# Mutating a helical minibinder against a DUF2141 domain

How should a helix cover a surface where oily and polar groups lie side by side? This site on a DUF2141 domain-containing protein from Cytophagales combines phenylalanines on strands with loops rich in methionine, proline and glycine. Charged side chains and backbone groups lie among them, so a binder must bury nonpolar surface without leaving polar atoms stranded.

Target sequence: MKTKYVFFGIVCLLAASRAIAQSTLEVTVKNIREAKGSVRIALFTNEQDFLKKAAHAKVVDATGKEIKVVFEGLTPGVYGVSVFHDANGNGTLDKNLMGMPTEGFAFGNNAMGMFGPPSFEKAQVTVGPGASSHVIDLKYM

The starting binder had 64 residues and two helices: NEFFYYYLYTSLYHLRNFIRSLRRRLRRVRPGSRRARRIRRMLRRAERQMMWMQEQFQEYLQRQ

Predicted complex (target, then binder):
Amino acid sequence: MKTKYVFFGIVCLLAASRAIAQSTLEVTVKNIREAKGSVRIALFTNEQDFLKKAAHAKVVDATGKEIKVVFEGLTPGVYGVSVFHDANGNGTLDKNLMGMPTEGFAFGNNAMGMFGPPSFEKAQVTVGPGASSHVIDLKYM
Amino acid sequence: NEFFYYYLYTSLYHLRNFIRSLRRRLRRVRPGSRRARRIRRMLRRAERQMMWMQEQFQEYLQRQ
Repeated sequence: MKTKYVFFGIVCLLAASRAIAQSTLEVTVKNIREAKGSVRIALFTNEQDFLKKAAHAKVVDATGKEIKVVFEGLTPGVYGVSVFHDANGNGTLDKNLMGMPTEGFAFGNNAMGMFGPPSFEKAQVTVGPGASSHVIDLKYM
Repeated sequence: NEFFYYYLYTSLYHLRNFIRSLRRRLRRVRPGSRRARRIRRMLRRAERQMMWMQEQFQEYLQRQ
């Protein structure tokens, strides 16, 4: 009886420790033009992997003009952020639109490059111990 | 694959903004002027680039 309470107390302390030590990032995606399809948010841990291999990713429904997505279990550090809104979900472009994509996109800090995507450095956010948050506005063609 | 879309979208976004800027400038210059002809040449080049990029994107999607 008493030993079970001590063991249970230790497990609770370890679980609480892990929860306190874990960092979170809440990403708010604004300016979602249509409440349809899905929004993909990706986190990158370094420049080499930026826009090549995500360390974390979430895909959620575009339920409104603004959504919030929470990443848990993050190691404190810097994370490059990318966001993509696939409003149609089919992946097939209408030939009458001449292949012009109409999906929304954005990067951390609302960064834009001069001749392409921004650098990892310009698109990165700092995730400290505990809870962090970041707001991104989607851009459309 | 999905990250290729970021490169395509940002490039198209910048090119579209450049075209819009050229069209705004063209409206503010005298029709038929030397400056207007220069802007029209730049605009034709940019519009051909846009069409070419759109065609490459369609071909890429068809190979998926």

All structures and binding outcomes here were computational estimates, and none was measured. Each step mutated the best design so far, called the reference, and was compared with it.

## Step 1: E2D

Binder E2, in the N-terminal loop, formed a salt bridge with target R40. Shortening it to aspartate lowered computed binding, and E2 stayed. The mutant could not be placed reliably on the target, so its contacts offered no explanation.

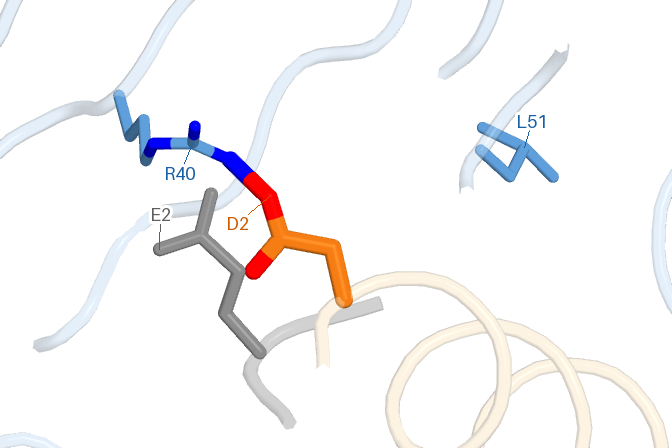
E2D is shown near target R40 and L51, with the old side chain gray, the new one orange and target residues blue. Throughout, dashed lines are the polar contacts of just the one model drawn; the text counts only contacts that most of the models share.

## Step 2: Y9I and H14S

In the first helix, binder Y9 touched target F84, P101 and F105 and hydrogen-bonded to E103. Binder H14 lay against target M112 and M114 and bonded to the G113 backbone.

Computed binding went up, making this pair the reference. I9 kept target P101, E103 and F105, while S14 met F115. Both old hydrogen bonds disappeared, suggesting that fit mattered more than those bonds, although neither mutation was tested alone.

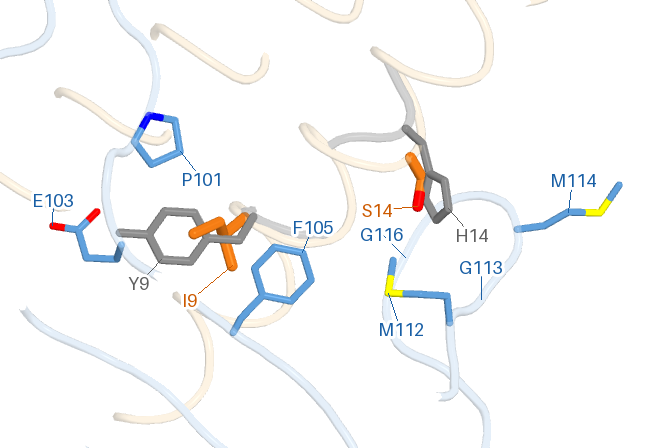
Y9I and H14S are shown with target P101, E103, F105 and M112 to M114.

## Step 3: N1W

The binder's first residue only grazed target L51 and K52. With tryptophan there, computed binding fell, and the mutation was dropped. W1 merely brushed target F84, while binder F3 lost target A42 and F44. The bulky ring may have unseated the loop, outweighing new hydrogen bonds to the target G116 backbone.

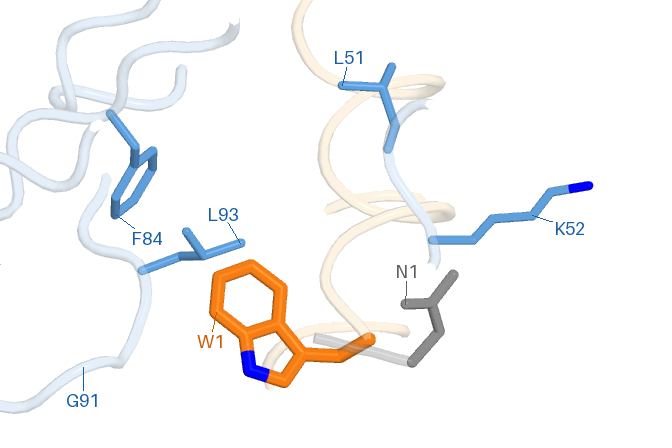
N1W is shown with target L51, K52 and F84.

## Step 4: Y13N and F18P

Binder Y13 rested among target F105, M112, K139, Y140 and M141, and binder F18 touched target F115. Computed binding dropped sharply, so the reference stood. No dependable pose emerged. Asparagine offers much less packing surface and proline tends to break helices, so either could have been responsible.

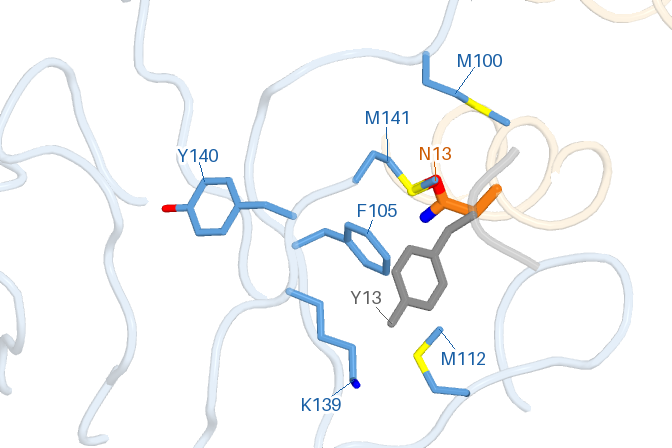
Y13N is shown with target F105, M112 and K139 to M141.

## Step 5: Y7L and F18Y

These mutations replaced binder Y7, which touched target L51 and P117, and added a hydroxyl to binder F18, beside target F115. Computed binding was essentially unchanged, and neither was kept. L7 retained target P117, while Y18 made no lasting contact. Apparently neither original side chain was indispensable, though new backbone hydrogen bonds elsewhere may have compensated.

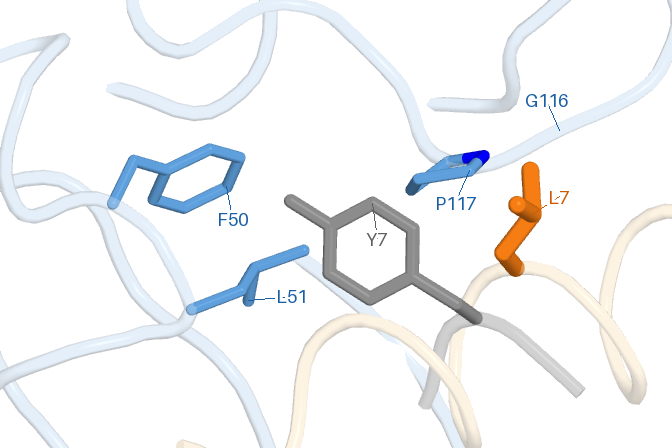
Y7L is shown with target L51 and P117.

## Step 6: T10A

Binder T10 faced target F105, F107, G116 and P117 from the first helix. Trimming it to alanine raised computed binding, and T10A joined the reference. A10 still reached target F107, G116 and P117. A methyl group probably suited this close approach because it spared the burial of a hydroxyl, and alanine also favors helices more than threonine does.

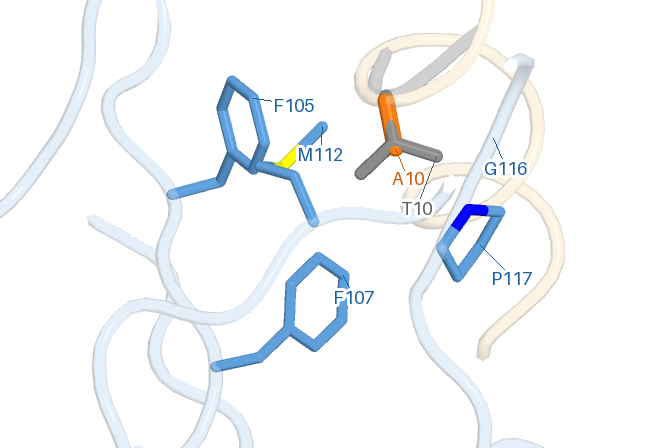
T10A is shown with target F105, F107, G116 and P117.

## Step 7: F3L

From the N-terminal loop, binder F3 contacted target A42, F44, L51, K52 and A54. Leucine sent computed binding down and was discarded. L3 held target L51 and K52, with a backbone hydrogen bond to L51, but lost the rest. The longer, flatter phenyl ring likely reached the strand surface better.

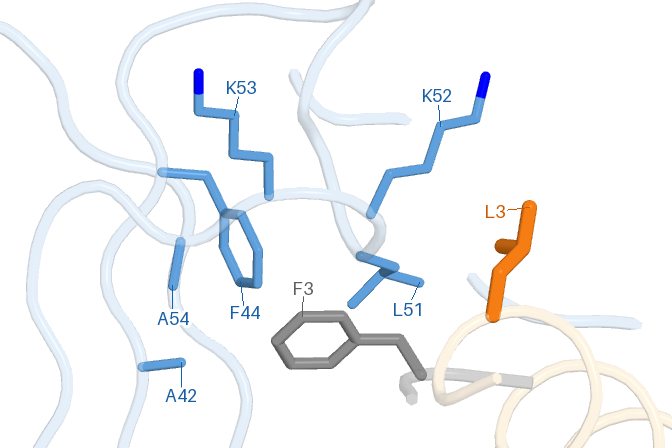
F3L is shown with target A42, F44 and L51 to A54.

## Step 8: Y6L and Q49R

Binder Y6 touched target L51, V83 and F107 and hydrogen-bonded to S82 and the F84 backbone. Binder Q49, in the second helix, had no consistent partner.

Together the mutations increased computed binding, and both were carried forward. L6 leaned on target F84 and F107, and R49 skimmed F115. Tyrosine's hydrogen bonds may not have repaid the cost of stripping water from its hydroxyl, but the gain could not be assigned to either mutation.

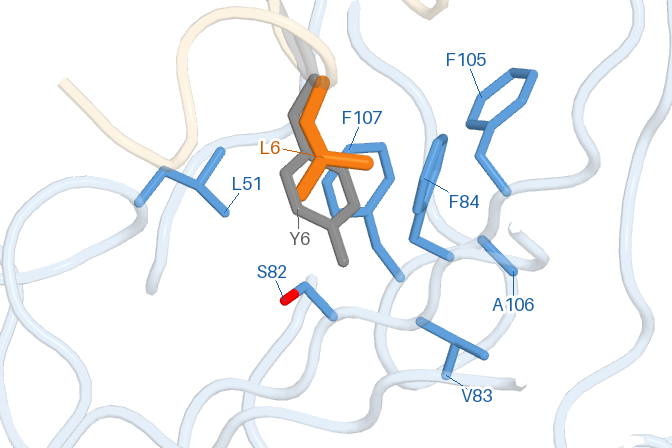
Y6L is shown with target S82, V83, F84 and F107.

## Step 9: I9L and A10L

Binder I9 lay against target P101, E103 and F105, and binder A10 against target F105, F107, G116 and P117. A large fall in computed binding ruled out the pair. L9 lost target E103, while L10 added M112. Leucine may have been too bulky at position 10 despite touching more, though the altered branching at position 9 could also have hurt.

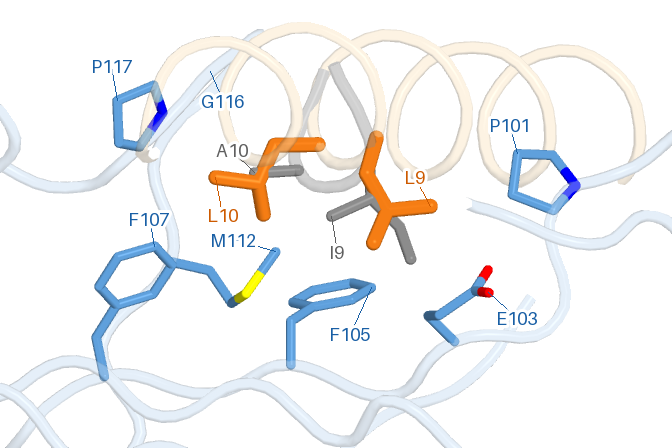
I9L and A10L are shown with target P101, E103, F105, F107 and M112.

## Step 10: F3M and L8D

Binder F3 still spanned target A42, F44, L51, K52 and A54, whereas binder L8 had no stable contact. Computed binding went down steeply, leaving the reference in place. M3 kept only target L51 and K52, and D8 found no partner. Losing the ring plausibly cost packing, and aspartate may also have weakened the first helix.

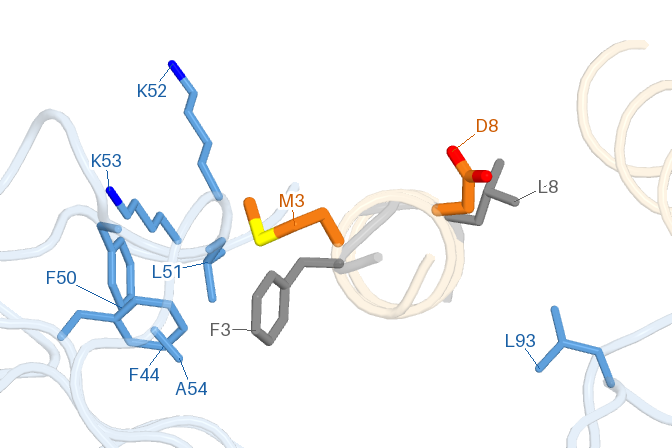
F3M and L8D are shown with target F44, L51, K52, A54 and L93.

## Step 11: Y13M and Q54L

Binder Y13 contacted target F105 and K139 to M141, while Q54 on the binder's second helix touched target M100. The pair reduced computed binding and was set aside. M13 kept tyrosine's partners and added target M112, and L54 stayed on M100. These contacts did not explain the decline, although binder F18 and F57 lost some packing elsewhere.

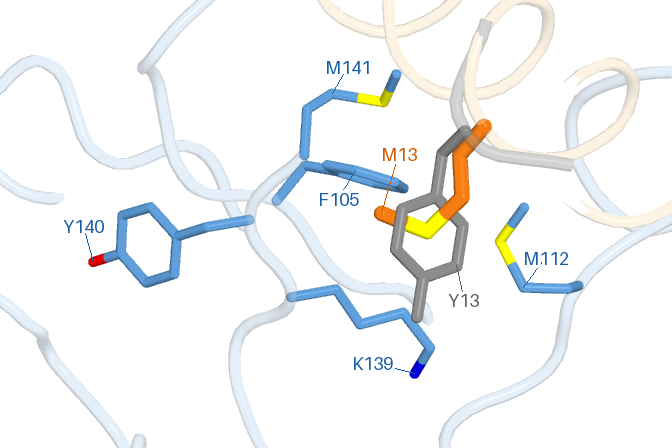
Y13M is shown with target F105, M112 and K139 to M141.

## Step 12: S14N and F57M

Binder S14 touched target F115 and bonded to the G116 backbone. On the second helix, binder F57 covered target L93, K95 and G99 to P101.

Computed binding declined, and neither mutation was retained. N14 bonded instead to the target backbone at G113 and M114, while M57 reached only L93 and P101. Thinner coverage of that loop was one plausible cause, and the shift at position 14 another.

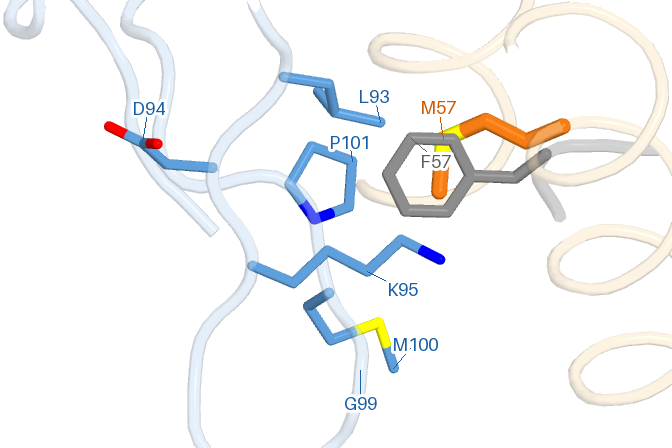
F57M is shown with target L93, K95 and G99 to P101.

## Step 13: F3L

F3L returned in a reference now carrying Y6L and Q49R, where binder F3 touched the same target residues as in step 7. Again computed binding went down, and F3 remained. L3 reached target F44, L51 and K52 but missed A42 and A54. The same result in a second background strengthened the case for the ring.

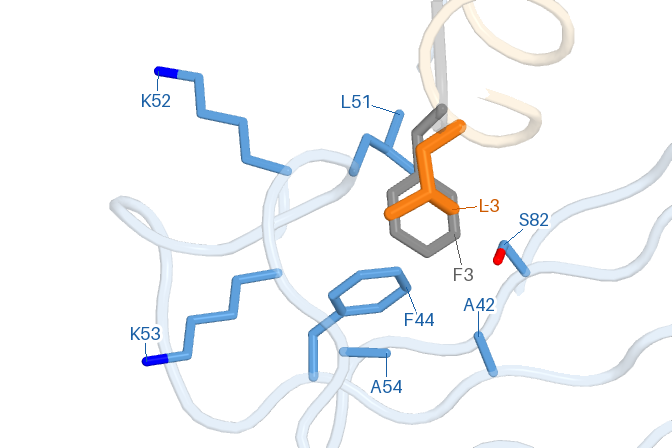
F3L is shown with target A42, F44, L51, K52 and A54.

## Step 14: Y13E

This step changed only binder Y13, the neighbor of target F105 and K139 to M141. Glutamate lowered computed binding and was not adopted. E13 lost target Y140, gained M112 and touched K139 without forming a salt bridge. Taken with the asparagine and methionine variants, this suggested that the largely nonpolar patch preferred a broad aromatic side chain.

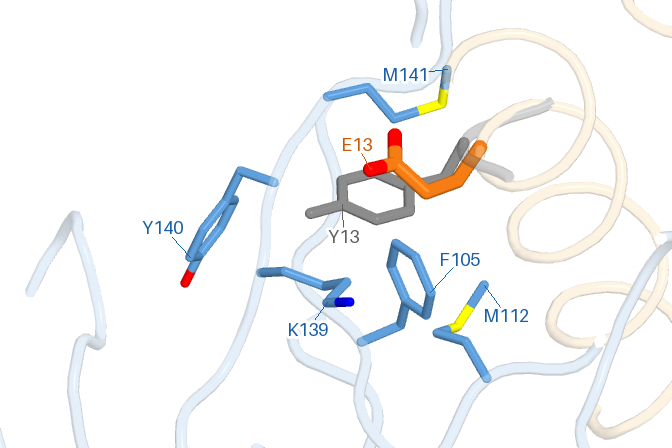
Y13E is shown with target F105, M112 and K139 to M141.

## Step 15: L15T and F18S

Both positions faced target F115 from the first helix, binder L15 glancingly and F18 more fully. Computed binding rose, and the double mutant became the reference.

T15 and S18 both contacted target F115, and S18 hydrogen-bonded to the M114 backbone. On the second helix, binder A46 now met target F115, and binder R49 bonded to its backbone. Together, the smaller side chains probably let this target loop settle against both helices.

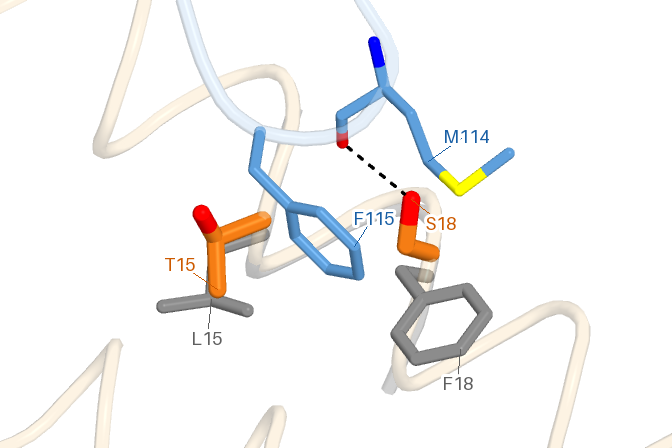
L15T and F18S are shown with target M114 and F115.

## Step 16: I9L and A10L

The leucine pair was applied to the new reference, in which binder I9 touched target P101, E103 and F105, and binder A10 touched target F105, F107 and P117. Once more computed binding plunged, and the pair was rejected. L9 traded target E103 for F84, and L10 added M112 and G116. As in step 9, binder S14 lost its bond to target G116, consistent with extra bulk displacing the loop.

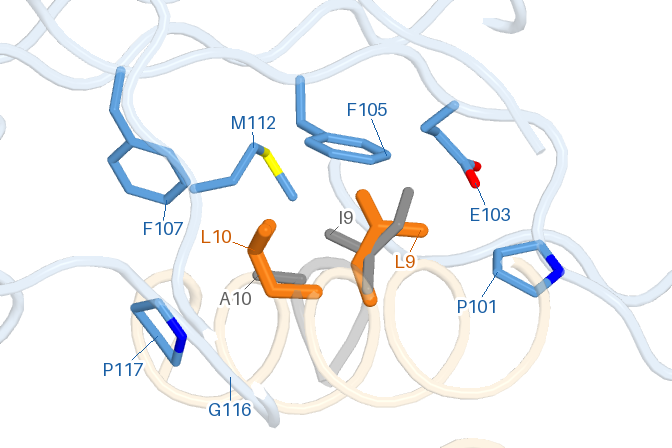
I9L and A10L are shown with target E103, F105, F107, G116 and P117.

## Step 17: L6H

Binder L6 rested on target F84. Computed binding decreased with histidine, so leucine stayed. H6 made only faint contact with target S82, V83 and F84. Its polar ring likely paid a price for burial without packing well or finding a hydrogen bond.

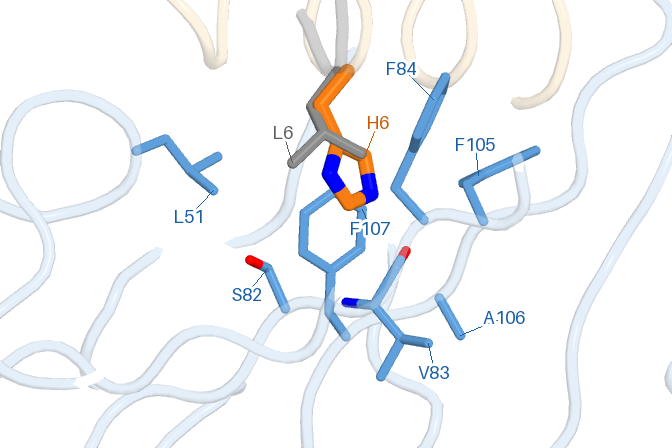
L6H is shown with target S82, V83 and F84.

## Step 18: E2I and W52E

Neither binder E2 nor W52, on the binder's second helix, held a persistent target contact in this reference. Computed binding stayed about level, and the reference was kept. I2 lay against target R40 and F84, while E52 remained unengaged. The added packing brought no evident net benefit, and glutamate at position 2 appeared dispensable by this stage.

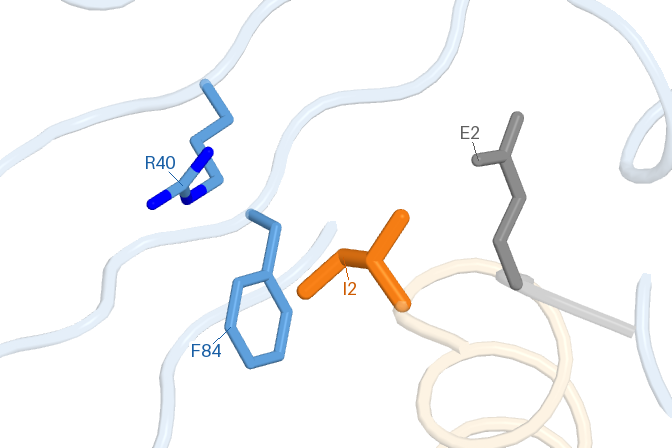
E2I is shown near target R40 and F84, with the old binder laid onto the new pose.

## The resulting design

The best design was the reference from step 15, carrying Y6L, Y9I, T10A, H14S, L15T, F18S and Q49R. Its computed binding was far above that of the starting binder, and its interface was predicted with confidence.

Final sequence: NEFFYLYLIASLYSTRNSIRSLRRRLRRVRPGSRRARRIRRMLRRAERRMMWMQEQFQEYLQRQ

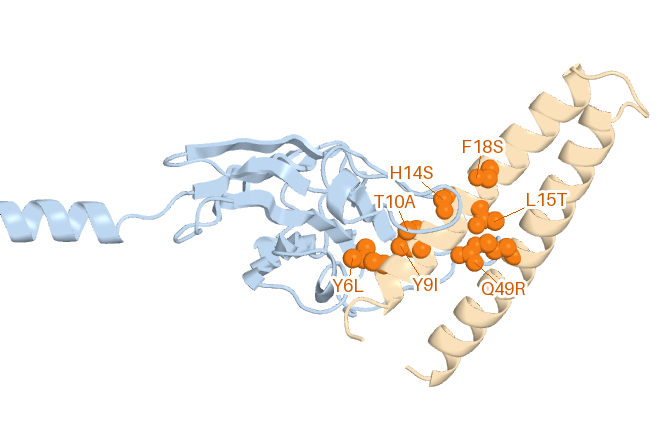
The final complex is shown with the target pale blue, the binder pale orange and the mutated side chains as orange spheres.

## What this target wants from a binder

The predictions favored aromatic anchors with compact side chains between them. Binder F3 covered the target patch around A42, F44 and L51, and binder Y13 lay between target F105 and K139 to M141. Between these anchors, the preferred binder had leucine at 6, isoleucine at 9 and alanine at 10, facing target F84, F105 and F107. Of all the retained mutations, only T10A showed its benefit in isolation.

Around target F115, the predictions favored small hydroxyl-bearing residues at binder positions 14, 15 and 18, with S14, S18 and R49 hydrogen-bonding to the target loop's backbone. On the second helix, binder F57 supplied a broad nonpolar face for the target loop from L93 to P101.

The clearest things to avoid were replacing the rings at binder positions 3 and 13, pairing leucines at 9 and 10, and placing histidine at 6 or tryptophan at 1. Proline and aspartate in the first helix were also suspect, though each came with another mutation. Across the steps, computed binding seemed to depend more on how well a side chain fitted than on how much it touched.